Scientist: The target is a DUF6876 family protein from Burkholderiaceae: MQDKDTILRDLPNFTGTTHWYRIYPKVLLTDGTKYLADAADAYWLMDAVASHIMGREKVDSFAVVKLDVVGSAAVLTLDDGNGNVFASQDIPFTTFPLDEILVYCEWDGQRWTILLPSEH

The starting binder is a nanobody, numbered sequentially along its chain: QVQLQESGGGLVQAGGSLRLSCAASGRTSIIQYMGWFRQAPGKEREFVATIKLSRGSTYYTDSVKGRFTISRDNAKNTVYLQMNSLKPDDTAVYYCAASNDFYGVLNDASKANYWGQGTQVTVSS

Predicted starting complex, target first:
Amino acid sequence: MQDKDTILRDLPNFTGTTHWYRIYPKVLLTDGTKYLADAADAYWLMDAVASHIMGREKVDSFAVVKLDVVGSAAVLTLDDGNGNVFASQDIPFTTFPLDEILVYCEWDGQRWTILLPSEH
Amino acid sequence: QVQLQESGGGLVQAGGSLRLSCAASGRTSIIQYMGWFRQAPGKEREFVATIKLSRGSTYYTDSVKGRFTISRDNAKNTVYLQMNSLKPDDTAVYYCAASNDFYGVLNDASKANYWGQGTQVTVSS
Repeated sequence: MQDKDTILRDLPNFTGTTHWYRIYPKVLLTDGTKYLADAADAYWLMDAVASHIMGREKVDSFAVVKLDVVGSAAVLTLDDGNGNVFASQDIPFTTFPLDEILVYCEWDGQRWTILLPSEH
Repeated sequence: QVQLQESGGGLVQAGGSLRLSCAASGRTSIIQYMGWFRQAPGKEREFVATIKLSRGSTYYTDSVKGRFTISRDNAKNTVYLQMNSLKPDDTAVYYCAASNDFYGVLNDASKANYWGQGTQVTVSS
């Protein structure tokens, strides 16, 4: 696990992606979210997002994912980009190194991609 | 995408108070910062105050510290600027601004992704 300051310094540098990394048949990571998963030991976060987003393509092609960490607990929310939360998950314990993180999900007609805002 | 609508500007005597409001609509959950900039005639648009919507952290330009307070109502997608002890030098068009930048404080006009149309504040002596 990288420290908080290193991750925060590195994340803005992902302004697009050259590779896509499949974590499920219909769910991909970008260079940025692959980095986040590796650097923060956060594949569990990508798995949680995937579990909430699979099937959502029937309703919408975009989601905003927020993780809010207070102490050792966190709340994960997914909303449609307009403030309508469609999934929420309490996480009673995490070692996630950041106080908060935001990622997007986009459906391209075949797969969801989990991406950083800087890559959008 | 995102639209910003200011309200609350007007004419006030020095020492008086005004409260500006800015309501955001559209794709509001991508917004990370909202804030206020101002532009007096012949001057560049300058930073006044900003708030991080997720945590409520506030930042002010030095000339307004202690007199202006920025606050948020996330349920209404609205931020407010309470302006107390107004001075003639506060006379300007006040612009609401929003930023999608998760990492950087919205303390420079170049960082704003969205702008309102502006509302006039005039402080008479």

Where do they meet?

Colleague: The binder's CDR1 lies against target F62, D79, G81 and Y104. CDR2 reaches the acidic D68, D99 and E100, while CDR3 covers strand residues E100 to L102 and helical L11 and P12. All structures and binding changes here are computed, not measured.

Scientist: Should the T28I variant bind worse than the starting design?

Colleague: No, it should bind better. Binder residue 28 keeps its backbone hydrogen bond to target G81, and isoleucine adds contact with G83, probably by laying more nonpolar surface against that loop. This becomes the parent sequence.

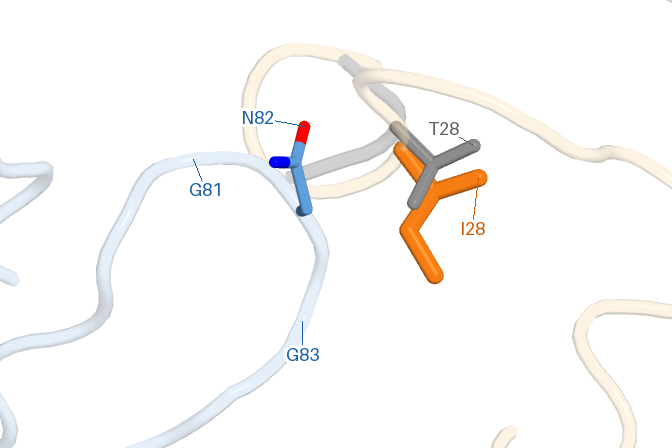
T28I beside target G81, N82 and G83, with the old side chain gray, the new one orange and target residues blue. Dashes in these pictures mark polar contacts in a single prediction; the discussion ignores those that don't recur across predictions.

Scientist: What is your verdict on I28G+S29T+R55G+Y103N: help, hindrance or neither?

Colleague: A major predicted hindrance, with no reliable placement of the binder. The substitutions remove side chains touching target G83, D68 and the helix, and alter a serine bonded to D79. None can be blamed individually.

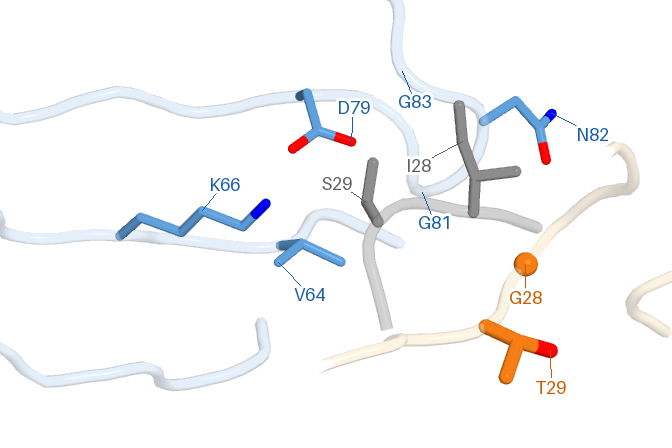
S29T and I28G, overlaid on the parent's pose, near target D79, G81 and G83.

Scientist: Would S54R bind any differently from the parent sequence?

Colleague: Yes, far more weakly in the prediction, and its position is uncertain. The binder's serine hydrogen-bonds to target E100. Arginine suits an acidic patch in charge, but may be too long here.

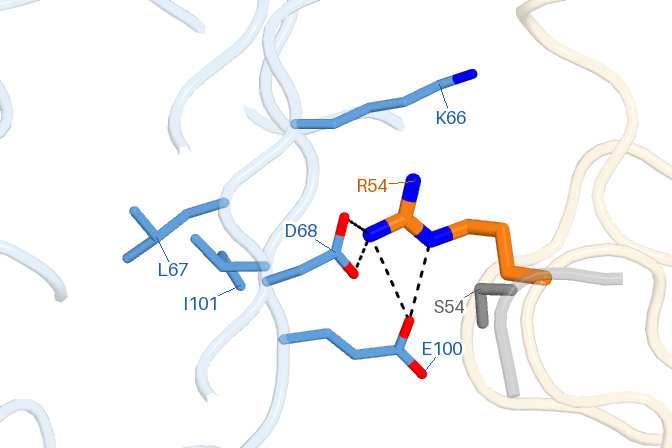
S54R near target K66, D68 and E100.

Scientist: Summarise the binding consequence of K52N.

Colleague: Greatly reduced predicted binding, without a dependable pose. Binder K52 only grazes target E100 in this parent, though it forms a salt bridge in the starting design. Shorter, neutral asparagine may forfeit that attraction.

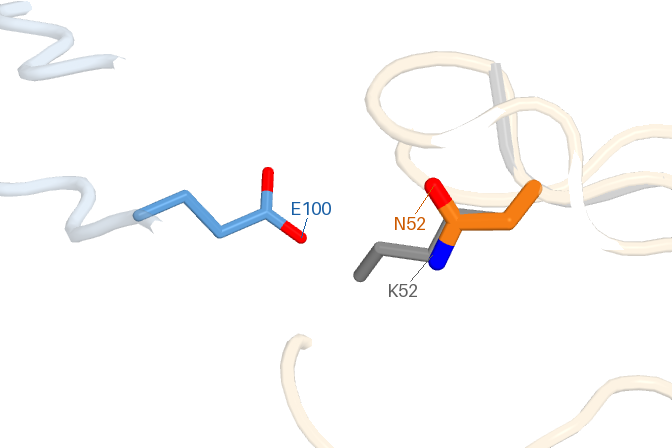
K52N, overlaid on the parent's pose, near target E100.

Scientist: Would S29R+S54E+R55K+Y103L be a step backward?

Colleague: Yes, predicted binding worsens sharply, and no convincing complex emerges. Both hydrogen-bonding serines go, and glutamate could repel target E100, but the individual effects cannot be separated.

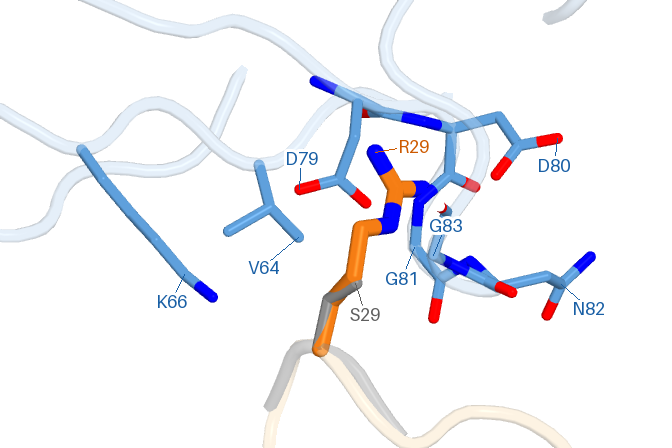
S29R, overlaid on the parent's pose, near target V64, D79 and G81.

Scientist: So if I introduce I30F, does binding go down?

Colleague: Yes, it is expected to drop steeply, leaving the pose unresolved. The binder's isoleucine rests against target Y104, where a rigid aromatic ring may not fit.

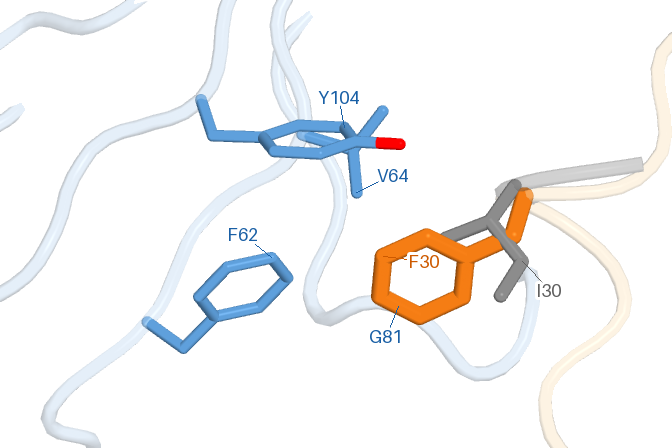
I30F near target F62, V64 and Y104.

Scientist: Should R27S bind worse than the parent sequence?

Colleague: Yes, it should. The binder's arginine lies against target F62 and G81, whereas serine only brushes G81 and N82. It seems too short to cover the phenylalanine.

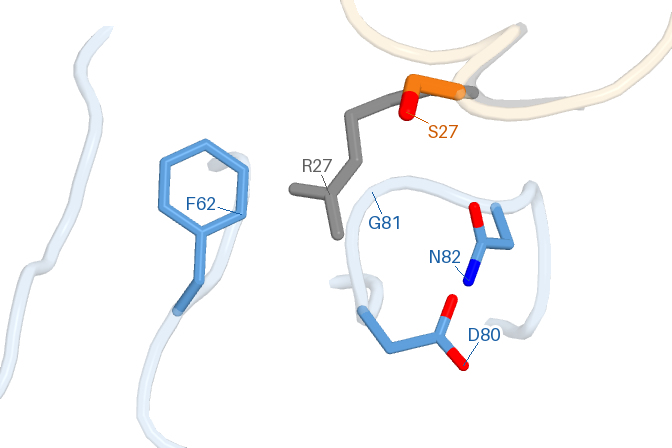
R27S near target F62, G81 and N82.

Scientist: Is I30V a help, a hindrance or neither?

Colleague: Neither, by the prediction. Valine keeps target Y104 and also touches F62, so a slightly smaller branched side chain appears sufficient. The parent keeps isoleucine.

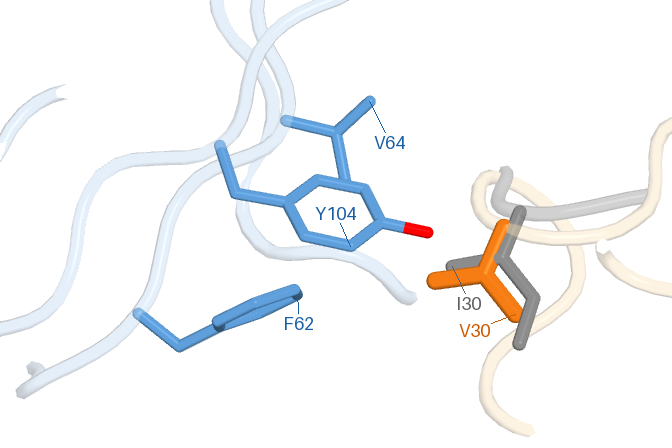
I30V near target F62, V64 and Y104.

Scientist: Would R27Y+I30L+F102Y+Y103I change binding?

Colleague: Yes, it is predicted to weaken. Binder Y27 trades target F62 for N82, although L30 touches F62 and Y104. Binder Y102 keeps target E100 but loses I101 and L102, and I103 trades L11 for L8. Poorer hydrophobic coverage may contribute, but no substitution is isolated.

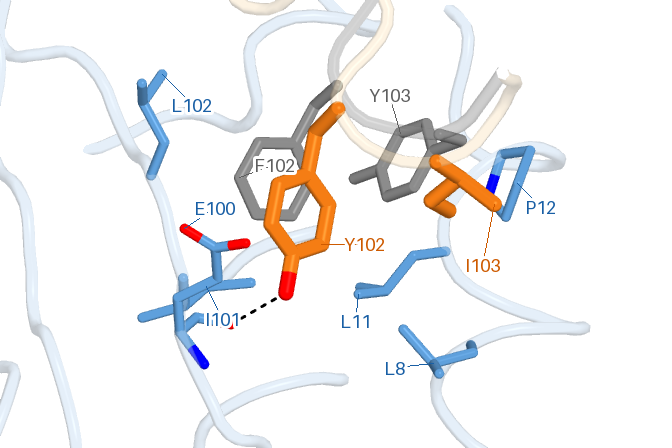
F102Y and Y103I near target L8, L11, P12 and E100 to L102.

Scientist: How would you summarise R27W?

Colleague: Reduced predicted binding. Tryptophan retains target F62 but loses G81. Arginine's long, flexible chain may be what lets it span both.

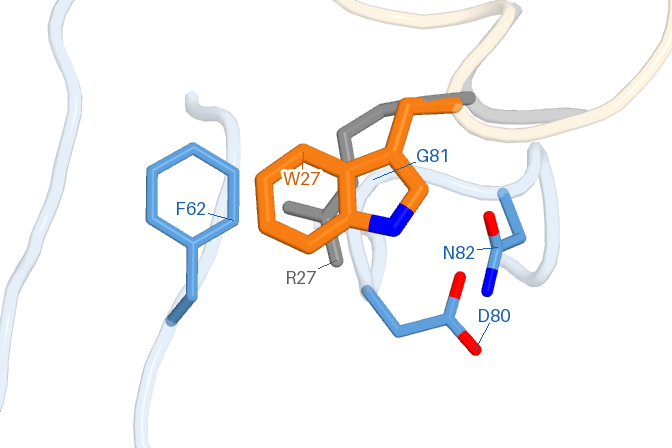
R27W near target F62, G81 and N82.

Scientist: Would S29G set the binder back?

Colleague: Yes, modelled binding worsens. Glycine keeps the backbone bond to target G81, but loses hydrogen bonds to D79 and the G83 backbone, along with contact with V64. The serine hydroxyl probably helps anchor CDR1.

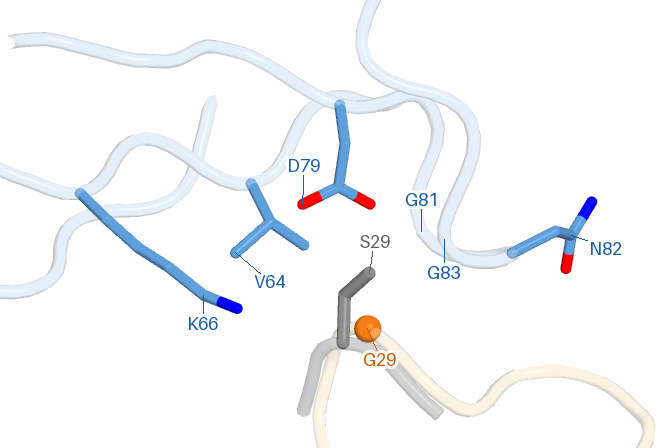
S29G near target V64, D79, G81 and G83.

Scientist: If I introduce Y103L, does binding fall?

Colleague: No, it is expected to hold about steady. Leucine keeps target P12 but loses L11, and binder F102 loses target L102. Those contacts don't explain why so little changes. The parent keeps tyrosine.

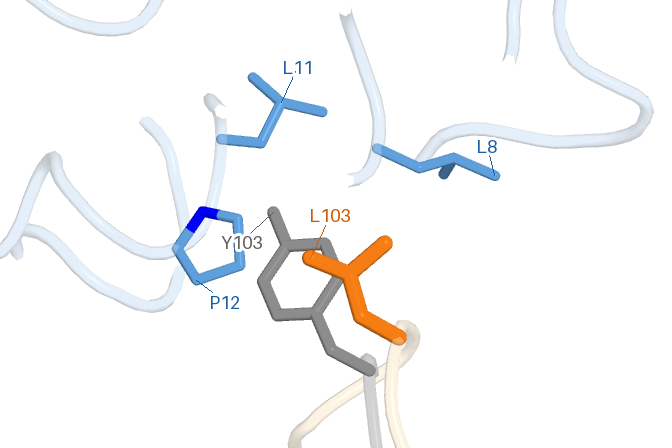
Y103L near target L8, L11 and P12.

Scientist: Should S29N bind worse than the parent sequence?

Colleague: Yes, it should be far worse, with no trustworthy pose. Asparagine can hydrogen-bond, but may be too large for serine's place among target V64, D79 and G81. Alongside glycine, this suggests both size and the hydroxyl matter.

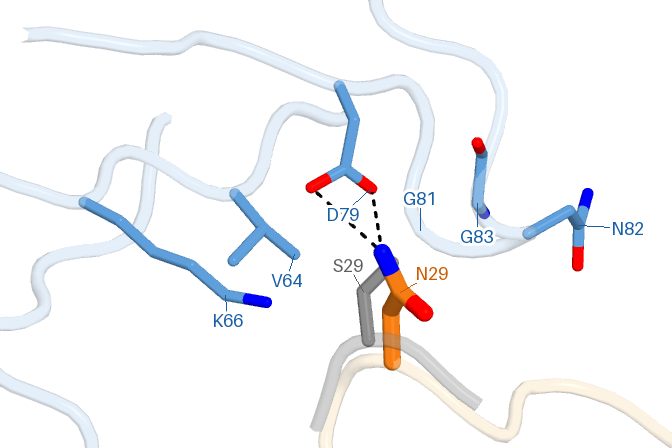
S29N near target V64, D79 and G81.

Scientist: Your verdict on I28D+I30L+R55L+F102L?

Colleague: A severe predicted hindrance, and the binder cannot be placed with confidence. It gives up the arginine that pairs with target D68 and the ring against I101 and L102, among other changes. Any could contribute.

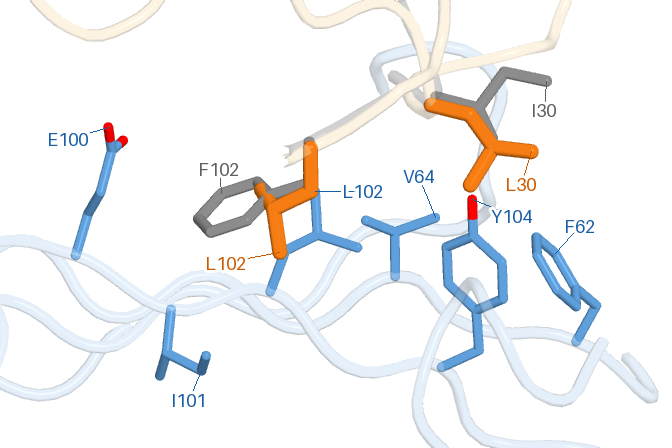
F102L and I30L, overlaid on the parent's pose, near target F62, I101, L102 and Y104.

Scientist: Would G26N+I28L+S29R+S54V make any difference?

Colleague: Yes, much weaker computed binding, with no settled arrangement. Binder G26 hardly meets target N82, but the serines bond to D79 and E100. Both serines are sensitive to single substitutions, making their loss a plausible, unproven cause.

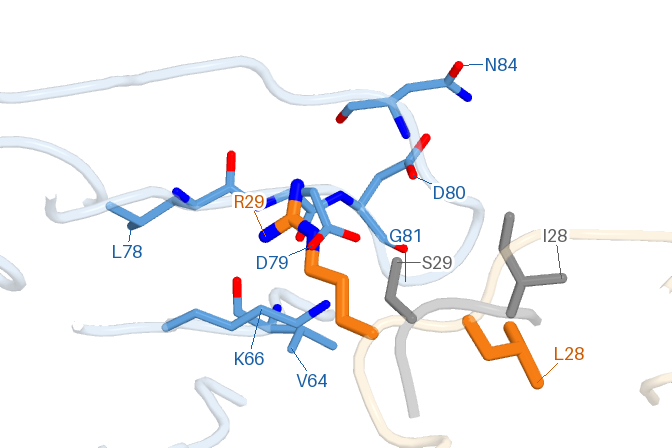
S29R and I28L, overlaid on the parent's pose, near target V64, D79 and G81.

Scientist: Summarise what Q32V does to binding.

Colleague: Greatly enhanced binding is predicted. Glutamine and valine both only skim target L102, so the contacts don't explain it. Valine might help shape CDR1, but that is speculation. Q32V joins T28I in the parent sequence.

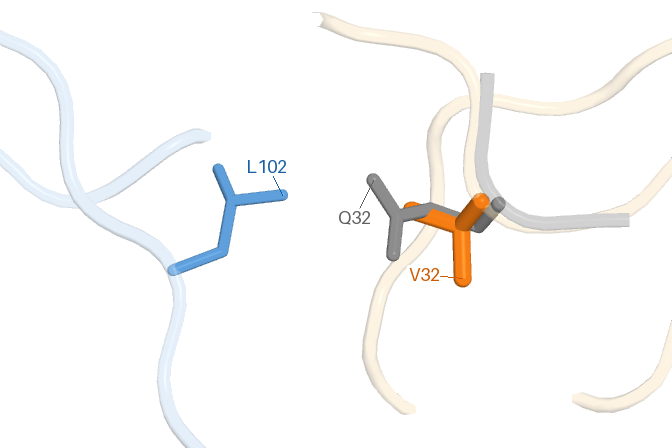
Q32V near target L102.

Scientist: Would K52R+N100L+Y103W+D108S be a step backward?

Colleague: No, a predicted step forward, and all are kept. Binder R52 maintains the salt bridge to target E100 that lysine makes in this parent. W103 keeps target L11 and P12 and adds L8 and I101. Binder residue 100 loses faint contacts with target Y104 and P117, while 108 has no consistent contact either way. Tryptophan's broader ring plausibly helps, but the gain belongs to the group.

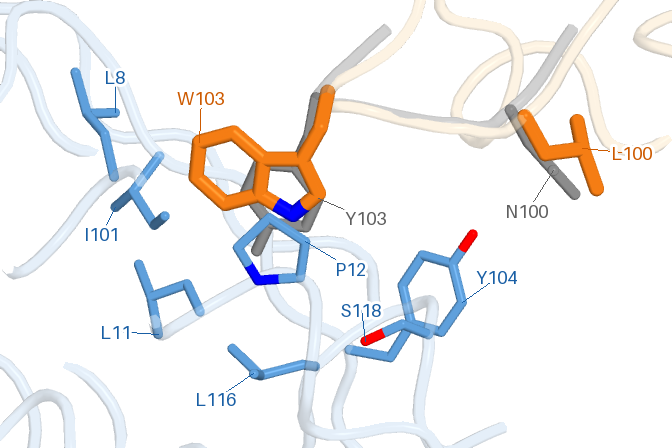
Y103W and N100L near target L8, L11, P12, I101 and Y104.

Scientist: Which design comes out best overall?

Colleague: T28I+Q32V+K52R+N100L+Y103W+D108S, predicted to bind far better than the start, with a confidently modelled interface: QVQLQESGGGLVQAGGSLRLSCAASGRISIIVYMGWFRQAPGKEREFVATIRLSRGSTYYTDSVKGRFTISRDNAKNTVYLQMNSLKPDDTAVYYCAASLDFWGVLNSASKANYWGQGTQVTVSS

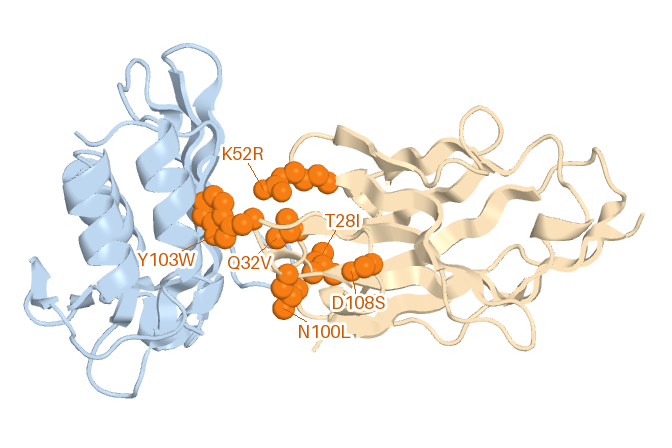
The final complex, with the target pale blue, the binder pale orange and side chains differing from the start as orange spheres.

Scientist: What does this target want from a binder?

Colleague: In CDR1, the predictions favor arginine at 27 across target F62 and G81, isoleucine at 28 against the glycine-rich loop, serine at 29 bonding to D79, and isoleucine or valine at 30 against Y104. They also favor valine at 32, for unclear reasons.

Facing target E100, they favor a positive side chain at binder 52 and serine at 54. Binder R55 pairs with target D68, and binder F102 covers target I101 and L102, though neither is varied alone. At binder 103, hydrophobic side chains suit the helix, with tryptophan in the best design.

They disfavor enlarging binder S29 or S54, glycine at 29, phenylalanine at 30, serine or tryptophan at 27, and asparagine at 52.